The target was a PqqD family protein from Sandaracinus amylolyticus.

Target sequence: MTRRWRASTRAIHTKLPRGGVVLDPASKAYFTLNETGEALWSALSAPATLEELASMLAREFEVGFETARTDVESWLAELHELGLIDVVGSDVAG

Starting nanobody, numbered sequentially along the chain: QVQLQESGGGLVQPGGSLRLSCAASGTIFSRHIFGWYRQAPGKERELVASITPHDVLQYAESVEGRFTISRDNVKNTLYLQMNSLKPEDTAMYYCRDSNTDSWGQGTQVTVSS

Folding the sequences together gives this model.
């Protein structure tokens, strides 16, 4: 899979000492993220792959890569369902 | 079989506080998305707050800064702390396990002077 993810450009993000807040104007809802979620959100300011995010999480939070990969995969699924991140595919025609 | 039992509702004056609880059984509580919904008479049921396994918390704009969702994975209990209550918060409040689409029977919250 060459699938890449990016934080929604419509979302308004504020970093907090122990996490972050994301406002979605379209749904009129707000979301809070813990420290791990904030780190992932910040990394998604540019398109990133699951492996890139998992490597960052494993290093920063001192967990095994496969554990990080599993956690990131499910976290991405959660945020995608909430409409907060977008898939940026490798097959986009120029 | 998933069973969800809400408690903690009641009558409170505007500006007051309540804490709702939802005891869950028959579910993988720590791995499911749980939420609080409410329904006022004559209105559609609406999302109030939800929490994911990774602690992504979602809140409706109408409860911004006043309500806090949390959970205790040891006691398999979902909570909603409601502060600064307003008459428009009056509703039946329901606990939901989104992964199984299971609902509790609800607890009534009434905010009246």
């Amino acid at each position: 899979m060459t699938r890449r993810w990016r934080a929604s450009t419509r979302a308004i993000h504020t970093k907090l000492p122990r996490g972050g807040v994301v406002l979605d104007p379209a749904s009129k809802a707000y979301f809070t993220l813990n420290e791990t979620g904030e780190a992932l959100w910040s990394a998604l300011s540019a398109p990133a792959t699951l492996e890139e995010l998992a490597s960052m999480l494993a290093r920063e939070f001192e967990v095994g890569f496969e554990t990080a990969r599993t956690d990131v995969e499910s976290w991405l699924a959660e945020l995608h369902e909430l409409g907060l991140i977008d898939v940026v595919g490798s097959d986009v025609a120029g | 079989q998933v069973q969800l039992q809400e408690s903690g509702g009641g009558l409170v004056q505007p500006g007051g506080s309540l804490r709702l609880s939802c005891a869950a059984s028959g579910t993988i509580f720590s791995r499911h998305i749980f939420g609080w919904y409410r329904q006022a008479p004559g209105k559609e049921r609406e999302l109030v707050a939800s929490i994911t396994p990774h602690d992504v918390l979602q809140y409706a704009e109408s409860v911004e800064g006043r309500f806090t969702i949390s959970r205790d994975n040891v006691k398999n209990t979902l909570y909603l702390q409601m502060n600064s209550l307003k008459p428009e918060d009056t509703a039946m409040y329901y606990c939901r396990d989104s992964n199984t689409d299971s609902w509790g029977q609800g607890t009534q919250v009434t905010v009246s002077s």

Every structure and every effect on binding described here was a computational prediction, not a measurement.

The first round combined D55N and Y59R in the binder's CDR2, and predicted binding was impaired. Binder Asp55 had only grazed target Thr32 and Asn34, as did Asn55. Binder Tyr59 had formed a main-chain hydrogen bond with Tyr30, on a target strand, and rested against that residue. Arg59 kept the bond but lost the side-chain contact. New packing by binder Leu57 on target Thr32 and binder Glu61 on target Tyr30 evidently did not compensate. Neither swap could be blamed alone, and the starting design remained the running best.

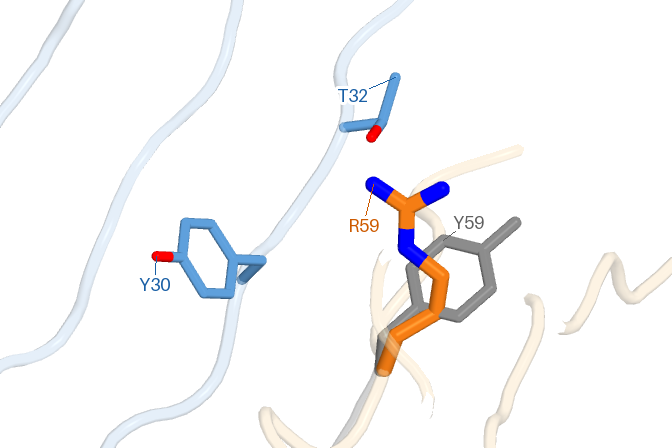
Y59R beside target Tyr30 and Thr32, with the old side chain in gray, the new one in orange and target residues in blue. Here and below, any dashes link polar atoms that lie close in one sampled model; only those that persist from model to model count as bonds in the text.

With H54D, modelled binding deteriorated sharply versus the running best. His54, in CDR2, had lain against Ser74, Trp75 and Glu78 of a target helix, hydrogen-bonding to Glu78 and, through its backbone, to target Asn34. The variant yielded no reliable complex. Aspartate would put a negative charge beside Glu78, so repulsion was a likely cause.

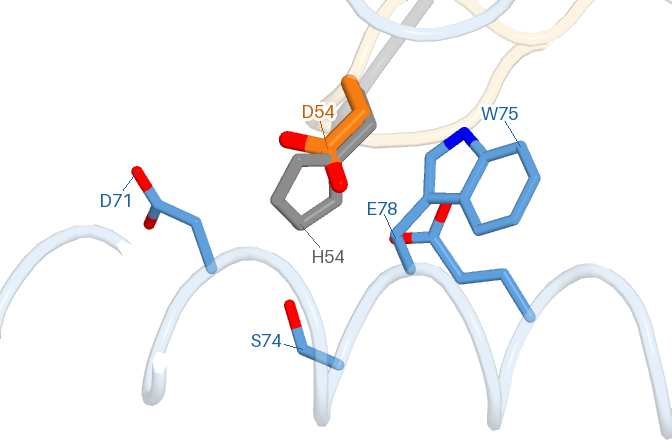
H54D, overlaid on the earlier design's pose, near target Asp71, Ser74, Trp75 and Glu78.

Together, T52E and L57S in CDR2 were expected to lower affinity greatly. Binder Thr52 had both touched target Glu78 and hydrogen-bonded to it, while binder Leu57 had paired backbones with target Thr32. The variant could not be placed on the target with confidence. Glutamate facing Glu78 was a plausible liability, although its effect could not be separated from that of Ser57.

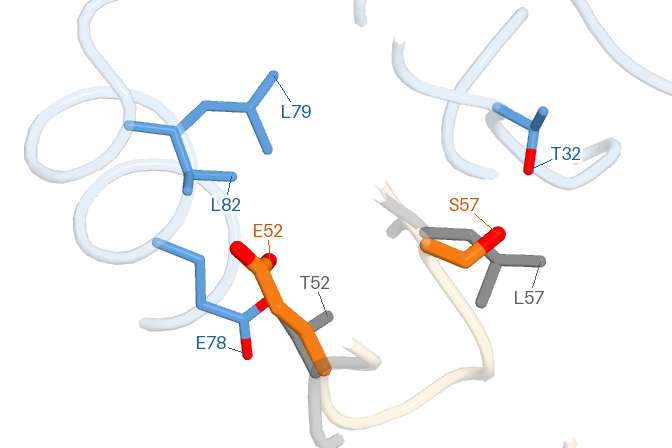
T52E and L57S, overlaid on the earlier design's pose, with target Thr32, Glu78, Leu79 and Leu82.

Against the running best, the pairing of H54L and Y59K was predicted to be much weaker. Again, no dependable binding arrangement emerged. Leucine could not replace the side-chain hydrogen bond from binder His54 to target Glu78, and lysine lacked the ring that binder Tyr59 had set against target Tyr30. Either loss, or both, might have been responsible.

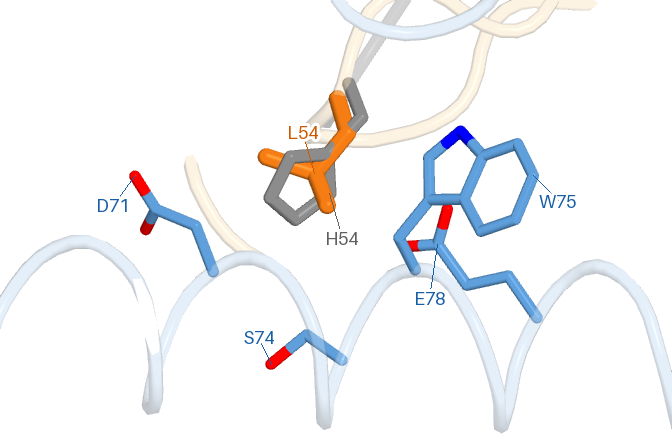
H54L with target Asp71, Ser74, Trp75 and Glu78.

Introduced into CDR2, P53S was a setback for predicted binding. Binder Pro53 had made only a glancing contact with target Glu78, whereas Ser53 hydrogen-bonded to it through both backbone and side chain. The contacts therefore did not explain the result. Proline restricts backbone rotation, and its value may have lain in holding the loop in shape.

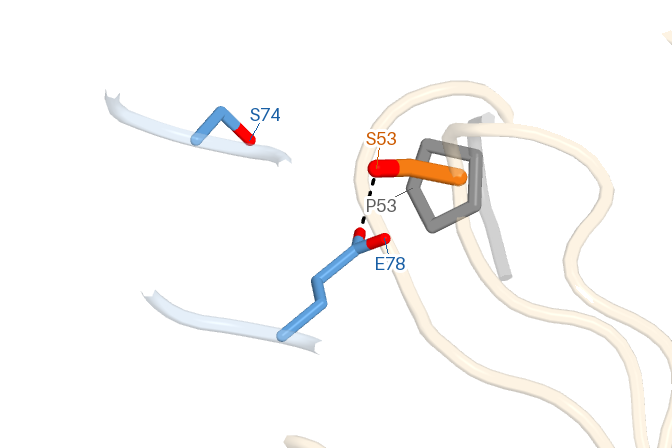
P53S beside target Ser74 and Glu78.

Under L57R, predicted binding to the target was improved. Binder Arg57 made the same backbone pairing with target Thr32 as Leu57 had, so no new contact accounted for the gain. A long, positively charged side chain may have suited a target with several acidic residues, but no salt bridge was seen. The swap was carried forward in the new running best. In that model, binder His54 no longer bonded to target Asn34, and binder Tyr59 held target Tyr30 through the backbone only.

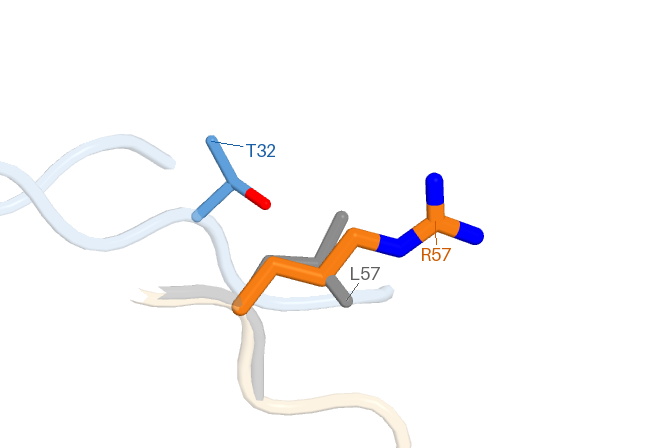
L57R beside target Thr32.

The next round tested H54F, and computed binding fell far below that of the running best. Binder Phe54 still touched target Ser74 and Glu78 and also reached Asp71, but it lost the contact with Trp75 and the hydrogen bond to Glu78. Phenylalanine resembles histidine in having a flat ring, yet it is larger and has no polar group. The site appeared to need a hydrogen-bond donor more than an aromatic surface.

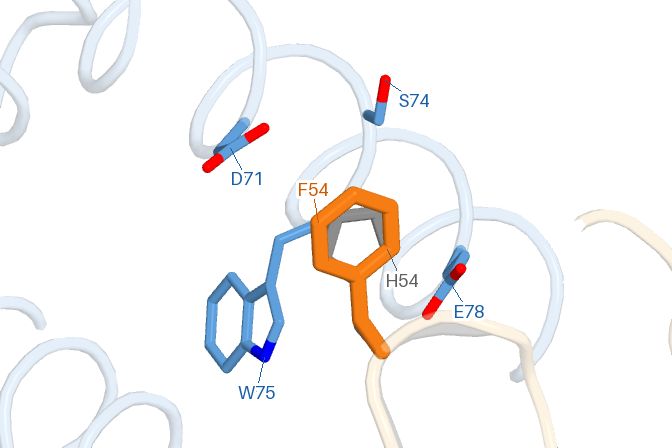
H54F among target Asp71, Ser74, Trp75 and Glu78.

D55T in the binder was expected to reduce affinity substantially. Like Asp55, Thr55 merely brushed target Thr32 and Asn34. Elsewhere, binder His54 gained a hydrogen bond to the backbone of target Asp71, and binder Val56 came to rest on target Phe31, so the contacts offered no reason for the loss. Aspartate often stabilizes tight turns, and a threonine, branched next to the backbone, may have fitted this part of CDR2 poorly.

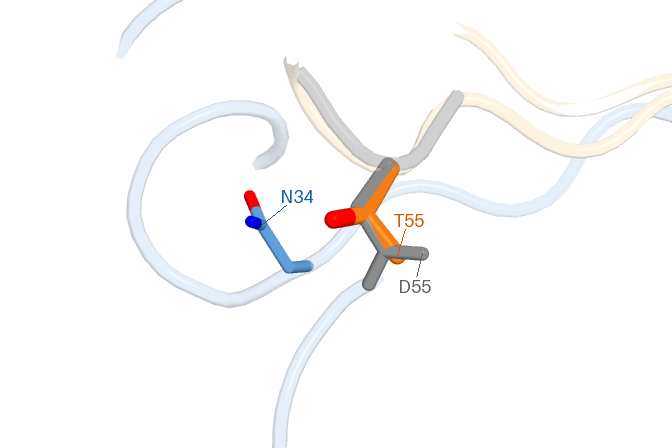
D55T near target Asn34.

Compared with the running best, R57V was far weaker in the prediction. Binder Val57 preserved the main-chain pairing with target Thr32, and binder His54 picked up a hydrogen bond to the backbone of target Asp71. Leucine, arginine and valine had all made the same pairing, which therefore could not explain their differences. Their order suggested that a longer side chain, perhaps helped by positive charge, was preferred.

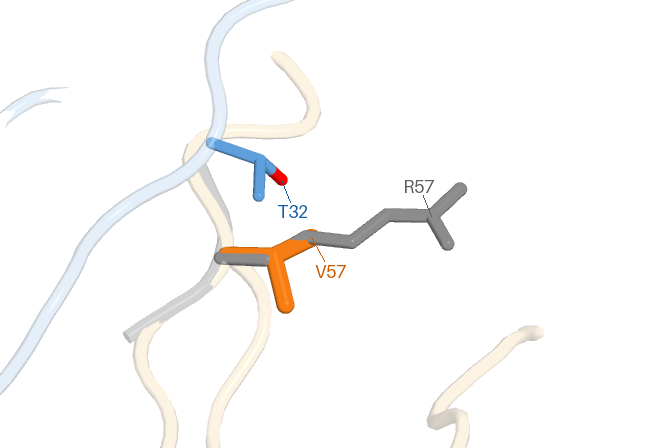
R57V beside target Thr32.

Placed in this binder, T52I was a major setback for modelled binding, and no credible complex was obtained. Isoleucine kept the branched shape of threonine but replaced its hydroxyl with a larger hydrocarbon group. That removed the means by which the Thr52 side chain could hydrogen-bond to target Glu78. The inference was that a small polar residue mattered here, which also fitted the earlier result with Glu52.

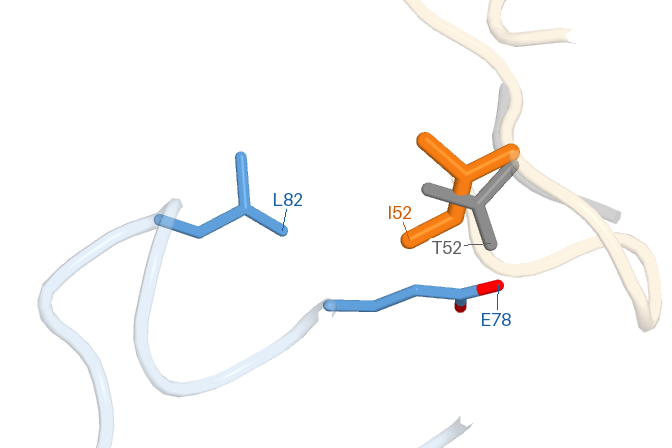
T52I, overlaid on the earlier design's pose, near target Glu78 and Leu82.

Y59R was then tried without D55N, and predicted binding was impaired. Binder Arg59 kept the backbone pairing of Tyr59 with target Tyr30, and added packing on that residue and a hydrogen bond to target Thr32. Binder His54 also bonded to the backbone of target Asp71, and binder Glu61 touched target Tyr30. A richer set of contacts thus accompanied a poorer outcome and could not explain it. The tyrosine may have helped support the binder's own strand.

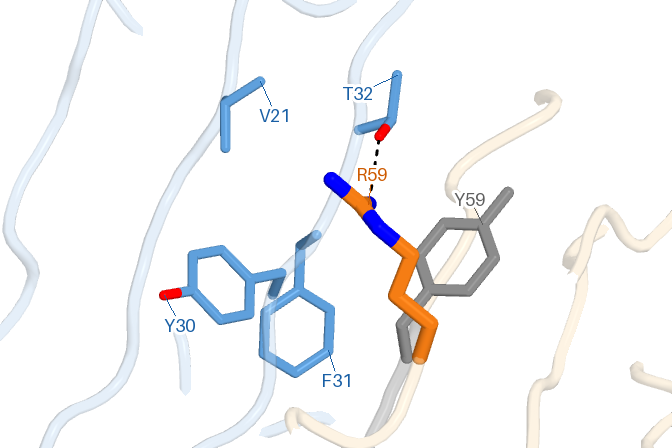
Y59R with target Val21, Tyr30, Phe31 and Thr32.

With Y59L, modelled binding deteriorated severely relative to the running best. Binder Leu59 retained the main-chain bond to target Tyr30, and binder His54 gained a hydrogen bond to target Ser74. Once more, the contacts left the decline unexplained. Since neither a charged nor an aliphatic residue had matched tyrosine, its ring or its hydroxyl probably contributed something beyond the backbone pairing.

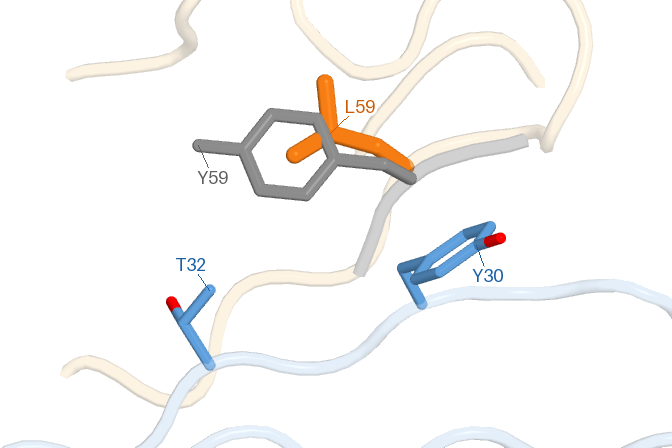
Y59L beside target Tyr30 and Thr32.

H54N in the binder was expected to leave affinity about intact. Like His54, Asn54 lay against target Trp75 and Glu78 and hydrogen-bonded to Glu78. It also bonded to target Ser74 and used its backbone to engage Glu78. Asparagine is close to aspartate in shape but is a neutral donor, so the contrast with H54D supported charge as the earlier problem. The ring was evidently dispensable, but with no clear gain, the running best kept His54.

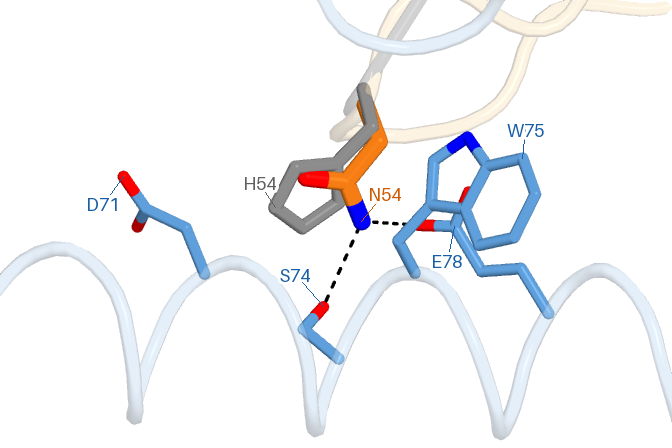
H54N among target Asp71, Ser74, Trp75 and Glu78.

Set against the running best, D55Q was predicted to be weaker. Binder Gln55 made the same marginal contacts with target Thr32 and Asn34 as Asp55, leaving no visible cause at the interface. Every variant with a replacement at this position had fared worse, which was consistent with a role for the short, charged aspartate in shaping the loop.

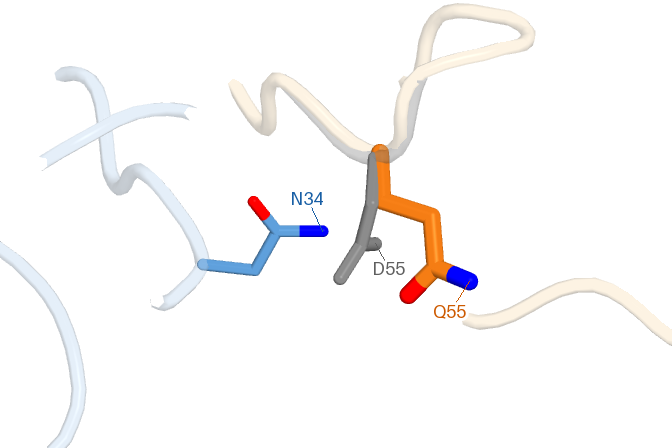
D55Q near target Asn34.

Introduced together, I33T in CDR1 and H54S in CDR2 were an improvement for predicted binding. Binder position 33 made no lasting contact with the target as either isoleucine or threonine. Binder Ser54 gave up the packing of His54 on target Ser74 and Glu78, but still touched Trp75 and hydrogen-bonded to Glu78 through both side chain and backbone. A small donor may have let the loop settle well against the helix. An indirect effect of Thr33 was also possible, so neither swap could take the credit alone. Both were carried forward in the new running best.

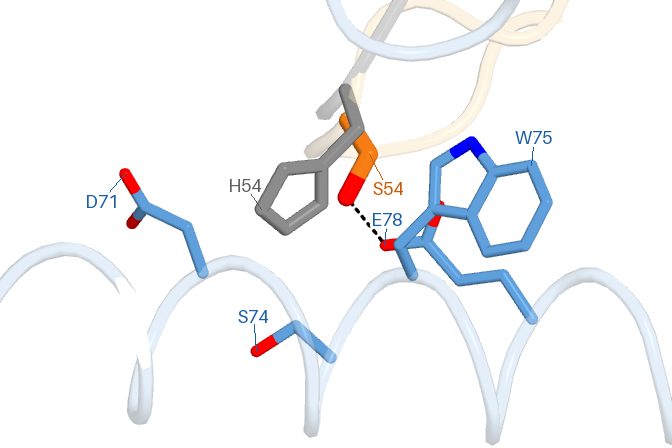
H54S with target Asp71, Ser74, Trp75 and Glu78.

Under S54D combined with R57A, predicted binding was heavily impaired, and the model found no convincing way to seat the binder. Asp54 replaced a hydrogen-bonding partner of target Glu78 with a like charge, while Ala57 removed the long, basic side chain at the position paired with target Thr32. Both changes echoed earlier losses, but their separate shares were unknown.

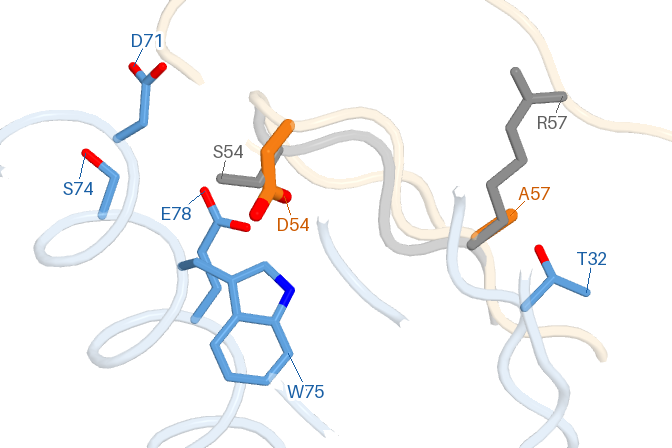
S54D and R57A, overlaid on the earlier design's pose, with target Thr32, Asp71, Ser74, Trp75 and Glu78.

The best design overall carried I33T, H54S and L57R. It was predicted to bind far better than the starting nanobody, and its interface was modelled with confidence.

Final sequence: QVQLQESGGGLVQPGGSLRLSCAASGTIFSRHTFGWYRQAPGKERELVASITPSDVRQYAESVEGRFTISRDNVKNTLYLQMNSLKPEDTAMYYCRDSNTDSWGQGTQVTVSS

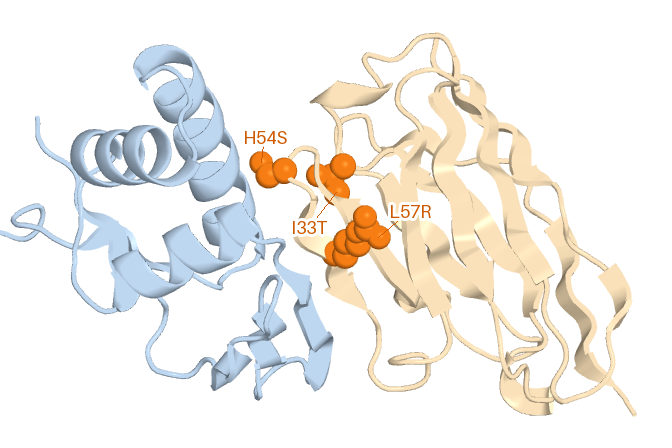
The whole final complex, with the target in pale blue, the binder in pale orange and the side chains that differ from the start as orange spheres.

The predictions favored a binder whose CDR2 paired with a target strand while presenting polar groups to a target helix. Along the strand, binder Arg57 and Tyr59 made backbone bonds to target Thr32 and Tyr30, and their side chains mattered too: arginine was preferred to leucine or valine at 57, and tyrosine to arginine or leucine at 59. Binder Val56 packed against target Leu33 and Leu79, binder Gln58 against target Ala29 and Phe31, and framework Glu64 against target Tyr30, although these positions were never varied.

At the helix, target Glu78 called for compact, uncharged hydrogen-bond donors: threonine at binder position 52, and serine (tested only alongside Thr33), asparagine or histidine at 54. The predictions argued against acidic or purely hydrophobic side chains at either position. They also favored keeping binder Pro53 and Asp55, which hardly contacted the target but may have set the shape of the loop.